# A minibinder for the helix and sheet surface of a 16S rRNA methyltransferase

A phenylalanine lies at the centre of this site, on an alanine-rich helix beside a β-sheet edged with charged residues. It belongs to the target, a 16S rRNA (guanine(966)-N(2))-methyltransferase from a hydrothermal vent metagenome, whose sequence here may cover only one domain.

Target sequence: MRVVGGRVRGRRLTPFKASGIRPTSDQVREAIFNVLNQGYAGAAVLDIFAGTGAMGIEALSRGASSATFVDNSRGAVAVIKKNLTLCGFEEEGRILNKDALEALACFKAARAAPAARAARFDLIFIDAPYNKTALTEETLRLAAGSGLLGSEGRIVCEVSKKNPIESLPEGLTIIKEKTYGDTLIYFIEAEK

Starting binder, 90 residues: SAKDLLAFIKSLDIDDKEFKKNVIKVIEEFVKSKNPDKDKFAEKLWDVMKKYLKKKGFKGDLNFVKESIKKYIKKEDYFWLMVQLYMYIQ

A model of the two together, with the target as the first chain:
Amino acid sequence: MRVVGGRVRGRRLTPFKASGIRPTSDQVREAIFNVLNQGYAGAAVLDIFAGTGAMGIEALSRGASSATFVDNSRGAVAVIKKNLTLCGFEEEGRILNKDALEALACFKAARAAPAARAARFDLIFIDAPYNKTALTEETLRLAAGSGLLGSEGRIVCEVSKKNPIESLPEGLTIIKEKTYGDTLIYFIEAEK
Amino acid sequence: SAKDLLAFIKSLDIDDKEFKKNVIKVIEEFVKSKNPDKDKFAEKLWDVMKKYLKKKGFKGDLNFVKESIKKYIKKEDYFWLMVQLYMYIQ
């Protein structure tokens, strides 16, 4: 697994859940960022269910200003920290060892503070476990709510082709779908 | 700002009243200081947080939490400090 583009292109990332190495490949990640087409420059990024942090780190390499990584696994958090260090992104990266829904609730609560209204994300990656469609849909709903997604913000949501999104939360529009093997990627924006 | 952090913490319904009082005291001291010392603030805030996390049986990486608090105070990134504190306080 490698950073595909940007200023640390070719940098190897430490794997998480190890050995079996599976489909969310360097090629799929490259294809996703080609669709985003420079929409990540200067972006505040949120990587939910971050795993190795590959998506958020790719965004940082390509010019995102910051990336926040959320994963409830201590193993994943350790790997993300290591990968941020390997890429030299310690200052741009933030790691939360927290359940995704709880983290989104924390962001909402923190935004209640007067100084926090500016805190929002321009690019959100969601890659919940494939067999948990309800979790994916609830994560989308919370990410869209509470002003967390900027008006020009985008969500990239990865699911299994076998478990597509059944209902899109209010206020969101799918602008593109892409299929890569058994993986379905939704590109989502806020309704105008 | 550190004042916004103080207001945020005061607004939380925290079960451990002694912990809440101690956190508020540390933040108030920093906010009211004529010559604020960010390193001292980080140390005192970590001391209070460490005792609380150990009391609750926190199984995570204490050193990671410590370094995050220090990082956000150094950068004056009080939104992310609020998020960090809220997350560990619950």
């Amino acid at each position: 697994m490698r950073v595909v583009g940007g200023r640390v292109r070719g940098r190897r990332l430490t794997p998480f859940k190890a050995s079996g190495i599976r489909p969310t490949s360097d090629q799929v990640r490259e294809a996703i960022f080609n669709v985003l087409n420079q929409g990540y420059a200067g972006a505040a990024v949120l990587d939910i269910f971050a795993g190795t942090g590959a998506m958020g780190i790719e965004a940082l390499s390509r010019g995102a200003s910051s990336a926040t990584f959320v994963d409830n696994s201590r193993g994943a958090v350790a790997v993300i920290k290591k990968n941020l260090t390997l890429c030299g992104f310690e200052e741009e990266g933030r790691i939360l060892n927290k359940d995704a829904l709880e983290a989104l609730a924390c962001f909402k609560a923190a935004r209640a503070a007067p100084a926090a209204r500016a805190a929002r994300f321009d690019l959100i990656f969601i890659d919940a476990p494939y067999n948990k469609t309800a979790l994916t849909e609830e994560t989308l709903r919370l990410a869209a709510g509470s002003g967390l997604l900027g008006s020009e913000g985008r969500i990239v949501c990865e699911v299994s082709k076998k478990n597509p999104i059944e209902s899109l939360p209010e206020g969101l529009t799918i602008i593109k779908e892409k299929t890569y093997g058994d993986t379905l990627i939704y590109f989502i924006e806020a309704e105008k | 700002s550190a004042k916004d952090l103080l207001a945020f913490i005061k607004s939380l319904d925290i079960d451990d009243k002694e912990f809440k009082k101690n956190v508020i005291k540390v933040i108030e001291e920093f906010v009211k200081s004529k010559n604020p010392d960010k390193d001292k603030f980080a140390e005192k805030l970590w001391d209070v947080m460490k005792k609380y996390l150990k009391k609750k049986g926190f199984k995570g990486d204490l050193n990671f939490v410590k370094e995050s608090i220090k990082k956000y105070i150094k950068k004056e990134d009080y939104f992310w400090l609020m998020v960090q504190l809220y997350m560990y306080i619950q």

Every structure described here, and every rise, fall or lack of change in binding, was estimated by computation and not measured.

At the start, the binder's fifth helix lay against the target's F107 and its neighbours, while the fourth ran along the target's strand at R94 and I95. Each step made one replacement in the running best and was compared with it.

## Along the target's alanine-rich helix

The first step was Y86E, in the binder's fifth helix, where the tyrosine had rested against the target's C106 and A109. Computed binding went down, and the replacement was dropped. The model could not place this variant with confidence, so its contacts were unknown. A short, negatively charged side chain may have suited that nonpolar patch poorly.

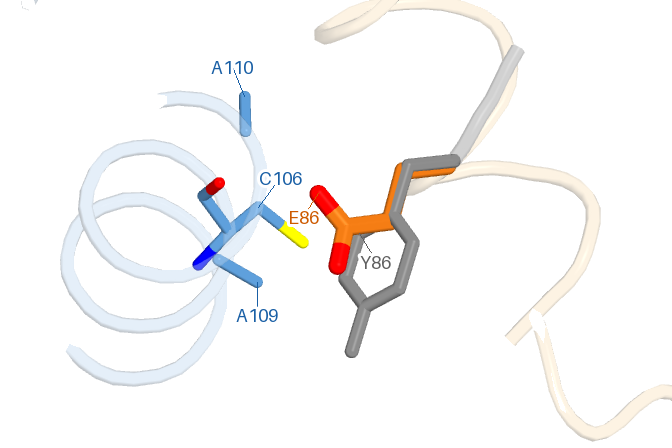
Y86E beside the target's C106, A109 and A110, with the old side chain in gray, the new one in orange and target residues in blue. The close-ups each come from a single predicted structure, whose polar contacts are dashed; the description keeps to bonds found in a majority of the models.

F8W enlarged a ring in the binder's first helix that had touched the target's A109 and A110. Predicted binding stayed about level, and F8 was retained. The tryptophan hydrogen-bonded to the backbone of A109 and lay against A110 and A113, so this shallow surface seemed to accept either ring.

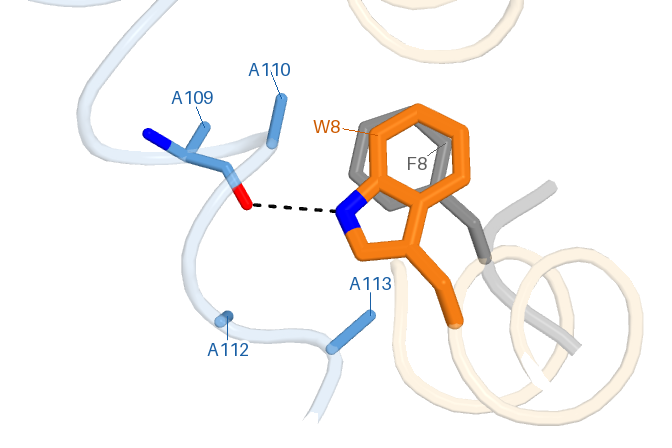
F8W with the target's A109, A110, A112 and A113.

## Between the target's helix and sheet

W80F changed a fifth-helix residue that had contacted the target's T68, R94, F107 and F121. The variant was predicted to bind more tightly and became the running best. The phenylalanine kept T68, R94 and F107 and exchanged F121 for L96, while the binder's F79 also reached F107. The smaller ring probably let the neighbouring aromatic side chains settle together around F107.

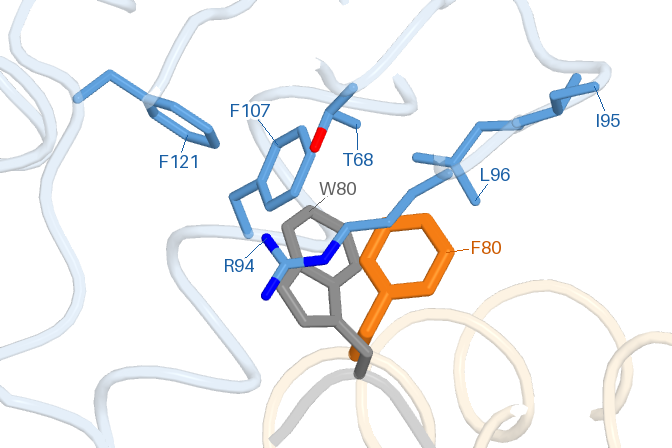
W80F among the target's T68, R94, I95, L96, F107 and F121.

## The binder's loop and the aromatic pair

D61E lengthened an acidic side chain in a binder loop, which had only grazed the target's R74. Computed binding was essentially unchanged, and the running best stood. The glutamate also just brushed R74, apparently forming no firm ion pair, and small contact shifts elsewhere brought no net benefit.

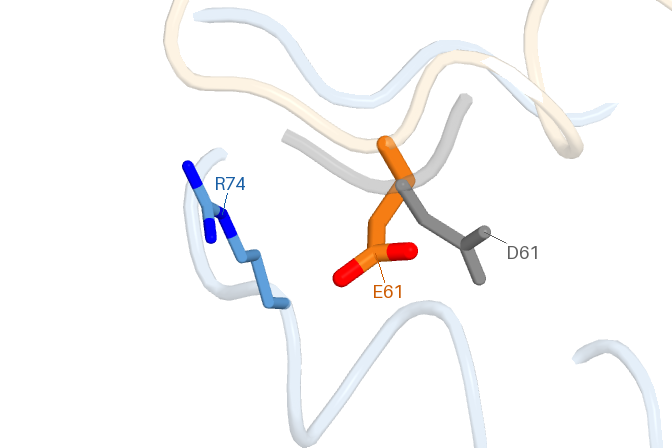
D61E near the target's R74.

F79R replaced the fifth-helix ring that lay among the target's F107, A110, R111, A116 and A119. This design was predicted to bind more weakly and was set aside. The arginine found no lasting partner, and the binder's F80 lost F107, among other shifts. A flexible, charged chain was probably a poor substitute for a ring in this largely nonpolar hollow.

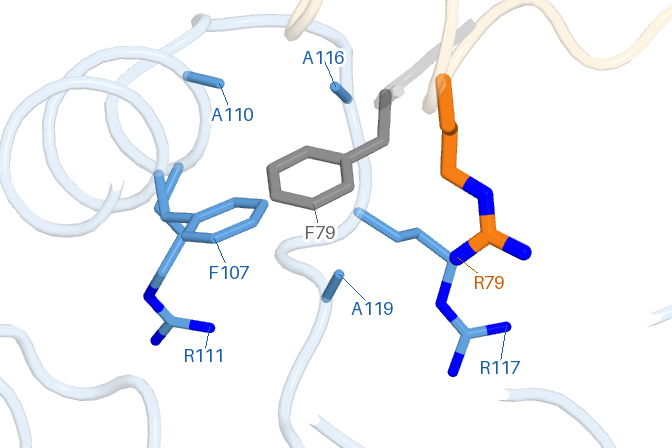
F79R with the target's F107, A110, R111, A116, R117 and A119.

Back in the binder's loop, G60N added a side chain where glycine had only skimmed the target's R74. The computed effect was neutral, so glycine stayed. The asparagine hydrogen-bonded to R74, but the binder's F79 lost A116 and its V83 lost L96. Those losses, or competition from water, may have cancelled the new bond's value.

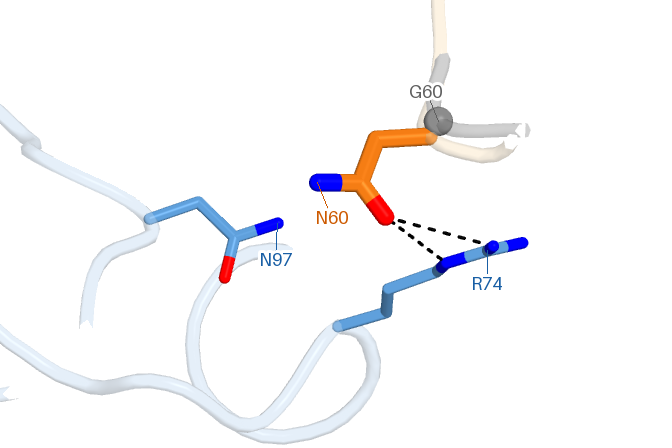
G60N near the target's R74 and N97.

F80Y added a hydroxyl to the ring touching the target's T68, R94, L96 and F107. Predicted binding held steady, and phenylalanine was kept. The tyrosine hydrogen-bonded to T68 and still met R94 and F107, though not L96. A single six-membered ring seemed to fit here with or without the hydroxyl.

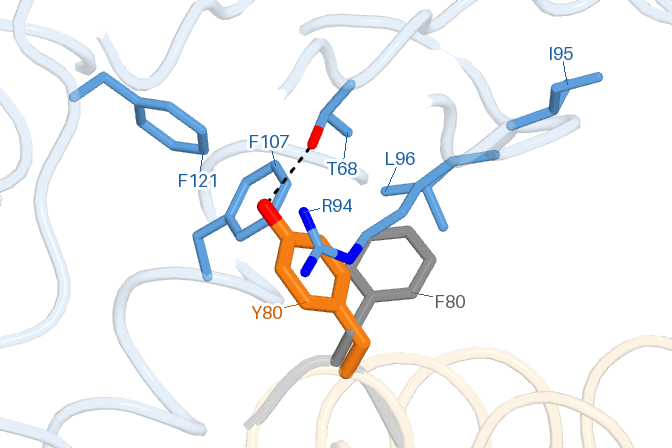
F80Y among the target's T68, R94, I95, L96, F107 and F121.

## Along the target's strands

M87L, near the end of the binder's fifth helix, replaced a methionine lying against the target's L96, K98 and C106. Down went computed binding, and M87 remained. Leucine kept K98 and C106 but missed L96, which suggested that methionine's slender, flexible chain reached where a branched one could not.

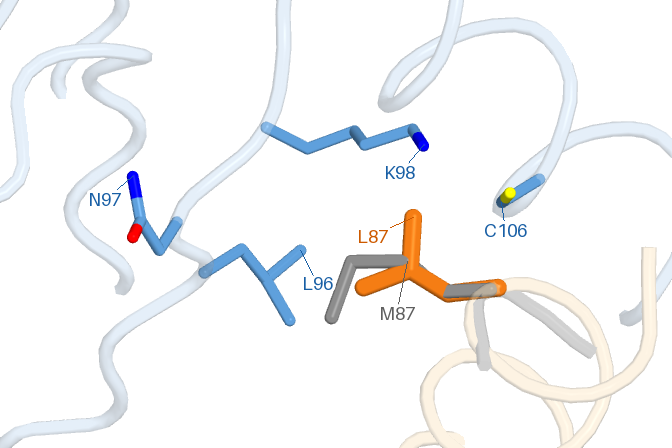
M87L with the target's L96, N97, K98 and C106.

K59R altered a binder loop residue that had made a backbone hydrogen bond with the target's R74. The prediction showed no appreciable change, and lysine stayed. Arginine made only glancing contact with R74, so the original bond probably contributed little.

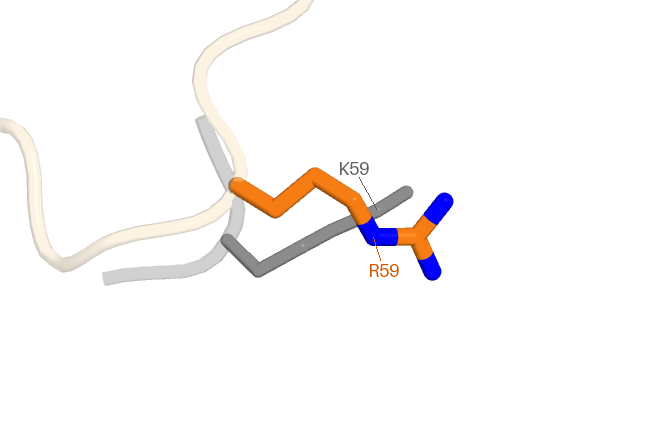
K59R, with no target residue close enough to be drawn.

S68N changed a serine in the binder's fourth helix that had no regular contact with the target. Computed binding went up, and N68 joined F80 in the running best. The asparagine only brushed the target's I95, while the binder's V83 lost L96. These contacts did not explain the gain.

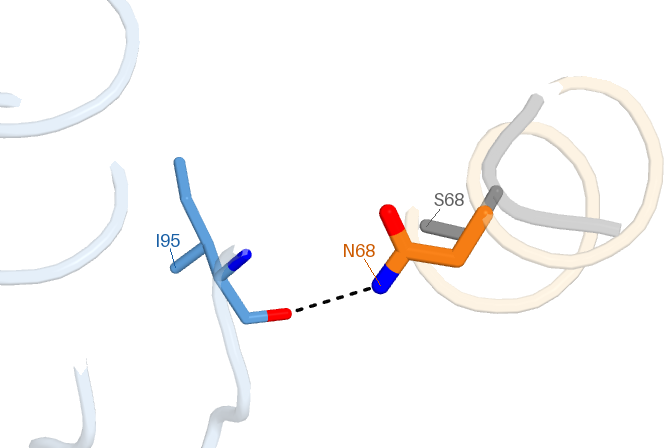
S68N beside the target's I95.

M87Y put a ring in place of the methionine that contacted the target's L96, K98 and C106. The variant was predicted to bind much more weakly and was discarded. Like leucine, tyrosine touched K98 and C106 but not L96. Its rigid bulk may have fitted the space even less well, though the contacts alone did not account for the larger drop.

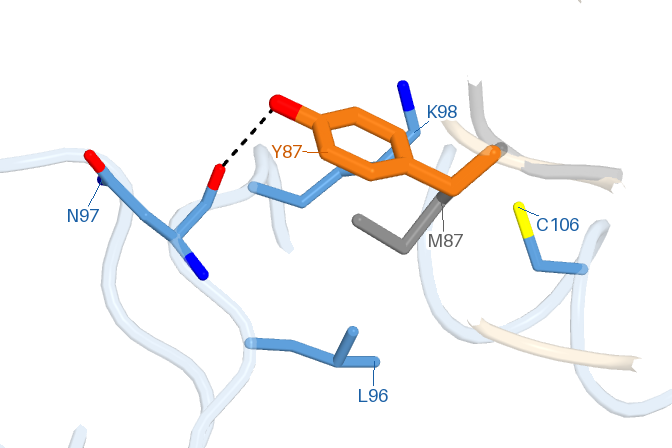
M87Y with the target's L96, N97, K98 and C106.

## Around the target's helix

F79N put a small amide where the binder's ring met the target's F107, A110, R111, A116 and A119. Computed binding fell sharply, and F79 was retained. The asparagine touched A115 and hydrogen-bonded to its backbone, but left the ring's partners behind. The binder's F80 also lost F107 and F121 while gaining L96. The new bond apparently could not repay the disruption of the aromatic cluster.

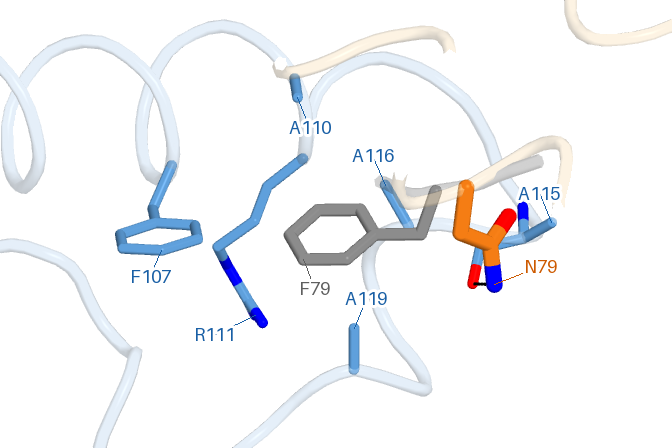
F79N with the target's F107, A110, R111, A115, A116 and A119.

F79I tried a branched hydrocarbon in place of the same ring, against the same target residues. Weaker binding was predicted, leaving the running best as it was. Isoleucine held A116 and A119 but did not reach F107, A110 or R111. Together with the arginine and asparagine results, this implied that the hollow needed the ring's breadth as well as its nonpolar character.

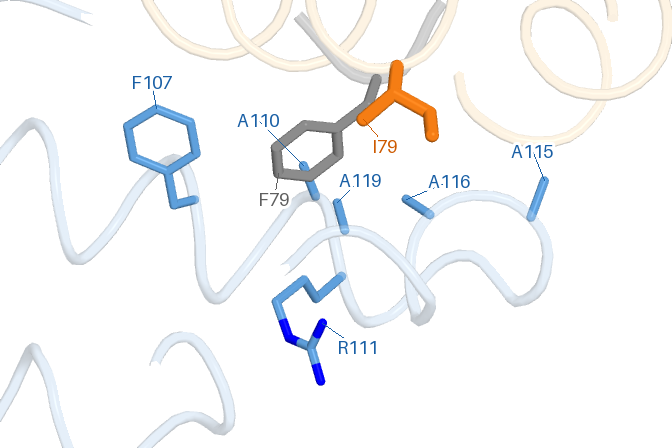
F79I with the target's F107, A110, R111, A115, A116 and A119.

Y86K returned to the binder tyrosine that rested against the target's C106 and A109. Computed binding hardly moved, and tyrosine stayed. Lysine preserved both contacts, presumably through its long hydrocarbon stem. The ring therefore seemed dispensable, and glutamate's earlier drop more likely reflected its negative charge or shorter reach.

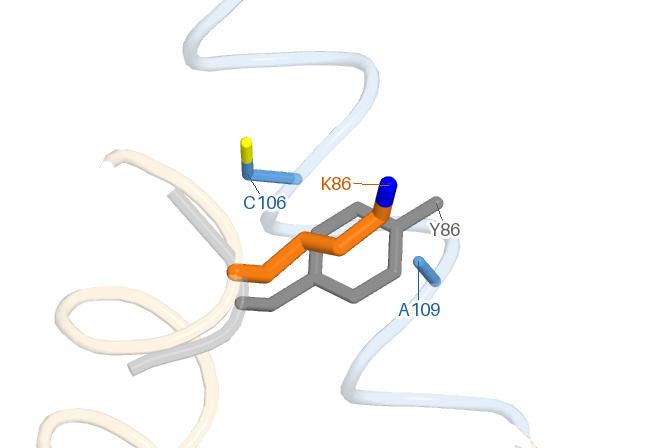
Y86K beside the target's C106 and A109.

## The target's sheet and its margins

N68A trimmed the binder asparagine that lightly touched the target's I95. The design was predicted to bind more weakly, so N68 stayed. Alanine, like the original serine, made no consistent contact. Asparagine's extra reach may have helped, but so faint a contact left the reason uncertain.

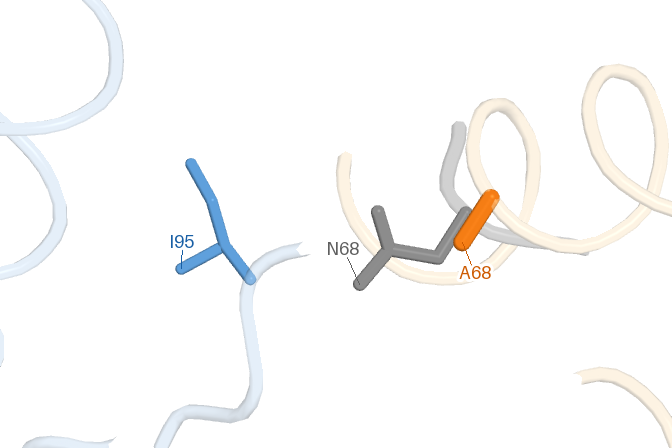
N68A beside the target's I95.

K74R replaced a lysine in the binder's fourth helix that had no stable partner on the target. Computed binding rose, and the variant became the running best. The binder's new R74 formed a salt bridge with the target's E91. Since the charge was unchanged, arginine's reach and broad guanidinium group were the likely advantage.

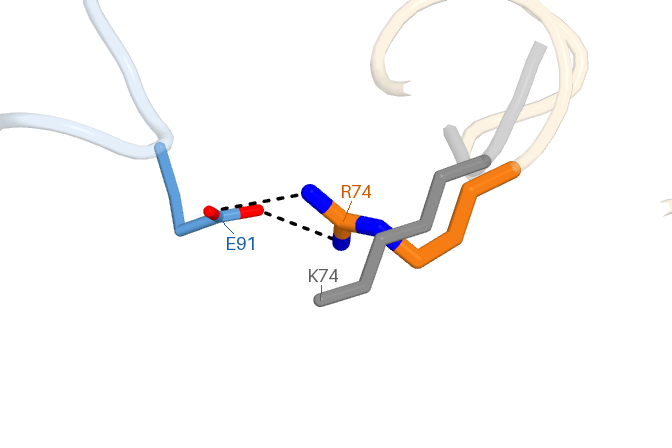
The binder's K74R beside the target's E91.

V83L enlarged a fifth-helix valine that sat against the target's F107. Much weaker binding was predicted, and valine was kept. Leucine touched L96 and C106 as well as F107, but the binder's F79 lost R111 and its F80 lost F121. The extra bulk probably crowded the centre of the interface and shifted both rings.

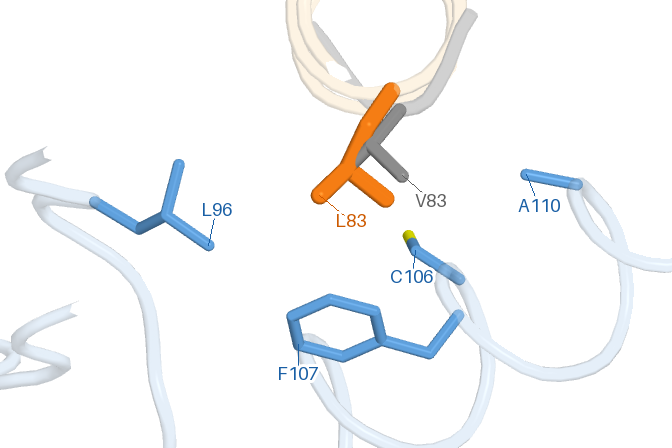
V83L with the target's L96, C106, F107 and A110.

## What the target wants from a binder

The best design overall carried W80F, S68N and K74R. It was predicted to bind far more tightly than the starting binder, with a confidently modelled interface.

Final sequence: SAKDLLAFIKSLDIDDKEFKKNVIKVIEEFVKSKNPDKDKFAEKLWDVMKKYLKKKGFKGDLNFVKENIKKYIRKEDYFFLMVQLYMYIQ

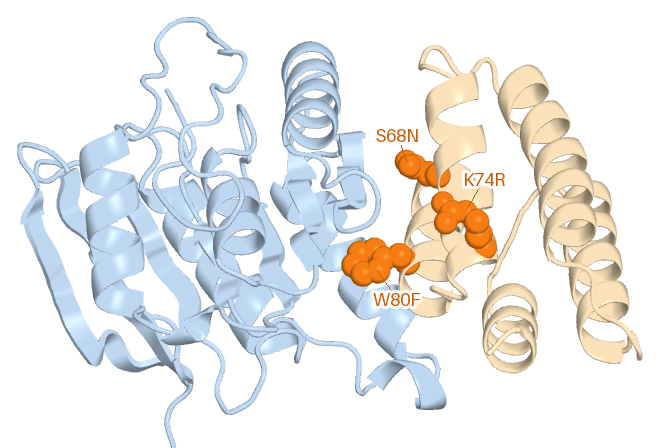
The final complex, with the target in pale blue, the binder in pale orange and the side chains that differ from the start as orange spheres.

The predictions favored a closely fitted nonpolar core on the binder's fifth helix, built around the target's F107. They called for a broad phenylalanine ring at position 79, phenylalanine or tyrosine over tryptophan at 80, a compact valine at 83, and a flexible methionine at 87 to reach the target's L96. Position 86 accepted tyrosine or lysine against the target's C106 and A109, and position 8 took either phenylalanine or tryptophan.

On the fourth helix, the predictions favored asparagine at 68 and an arginine at 74 paired with the target's E91. The binder's D4, F64, K71, Y72 and D77 also made contacts in the final model, including a salt bridge from D77 to the target's R94, but were never varied.

The replacements to avoid, by these predictions, were arginine, asparagine or isoleucine at 79, leucine at 83, leucine or tyrosine at 87, glutamate at 86, and a return to a small side chain at 68. Changes at loop positions 59 to 61 made little difference, and new hydrogen bonds alone did not raise computed binding.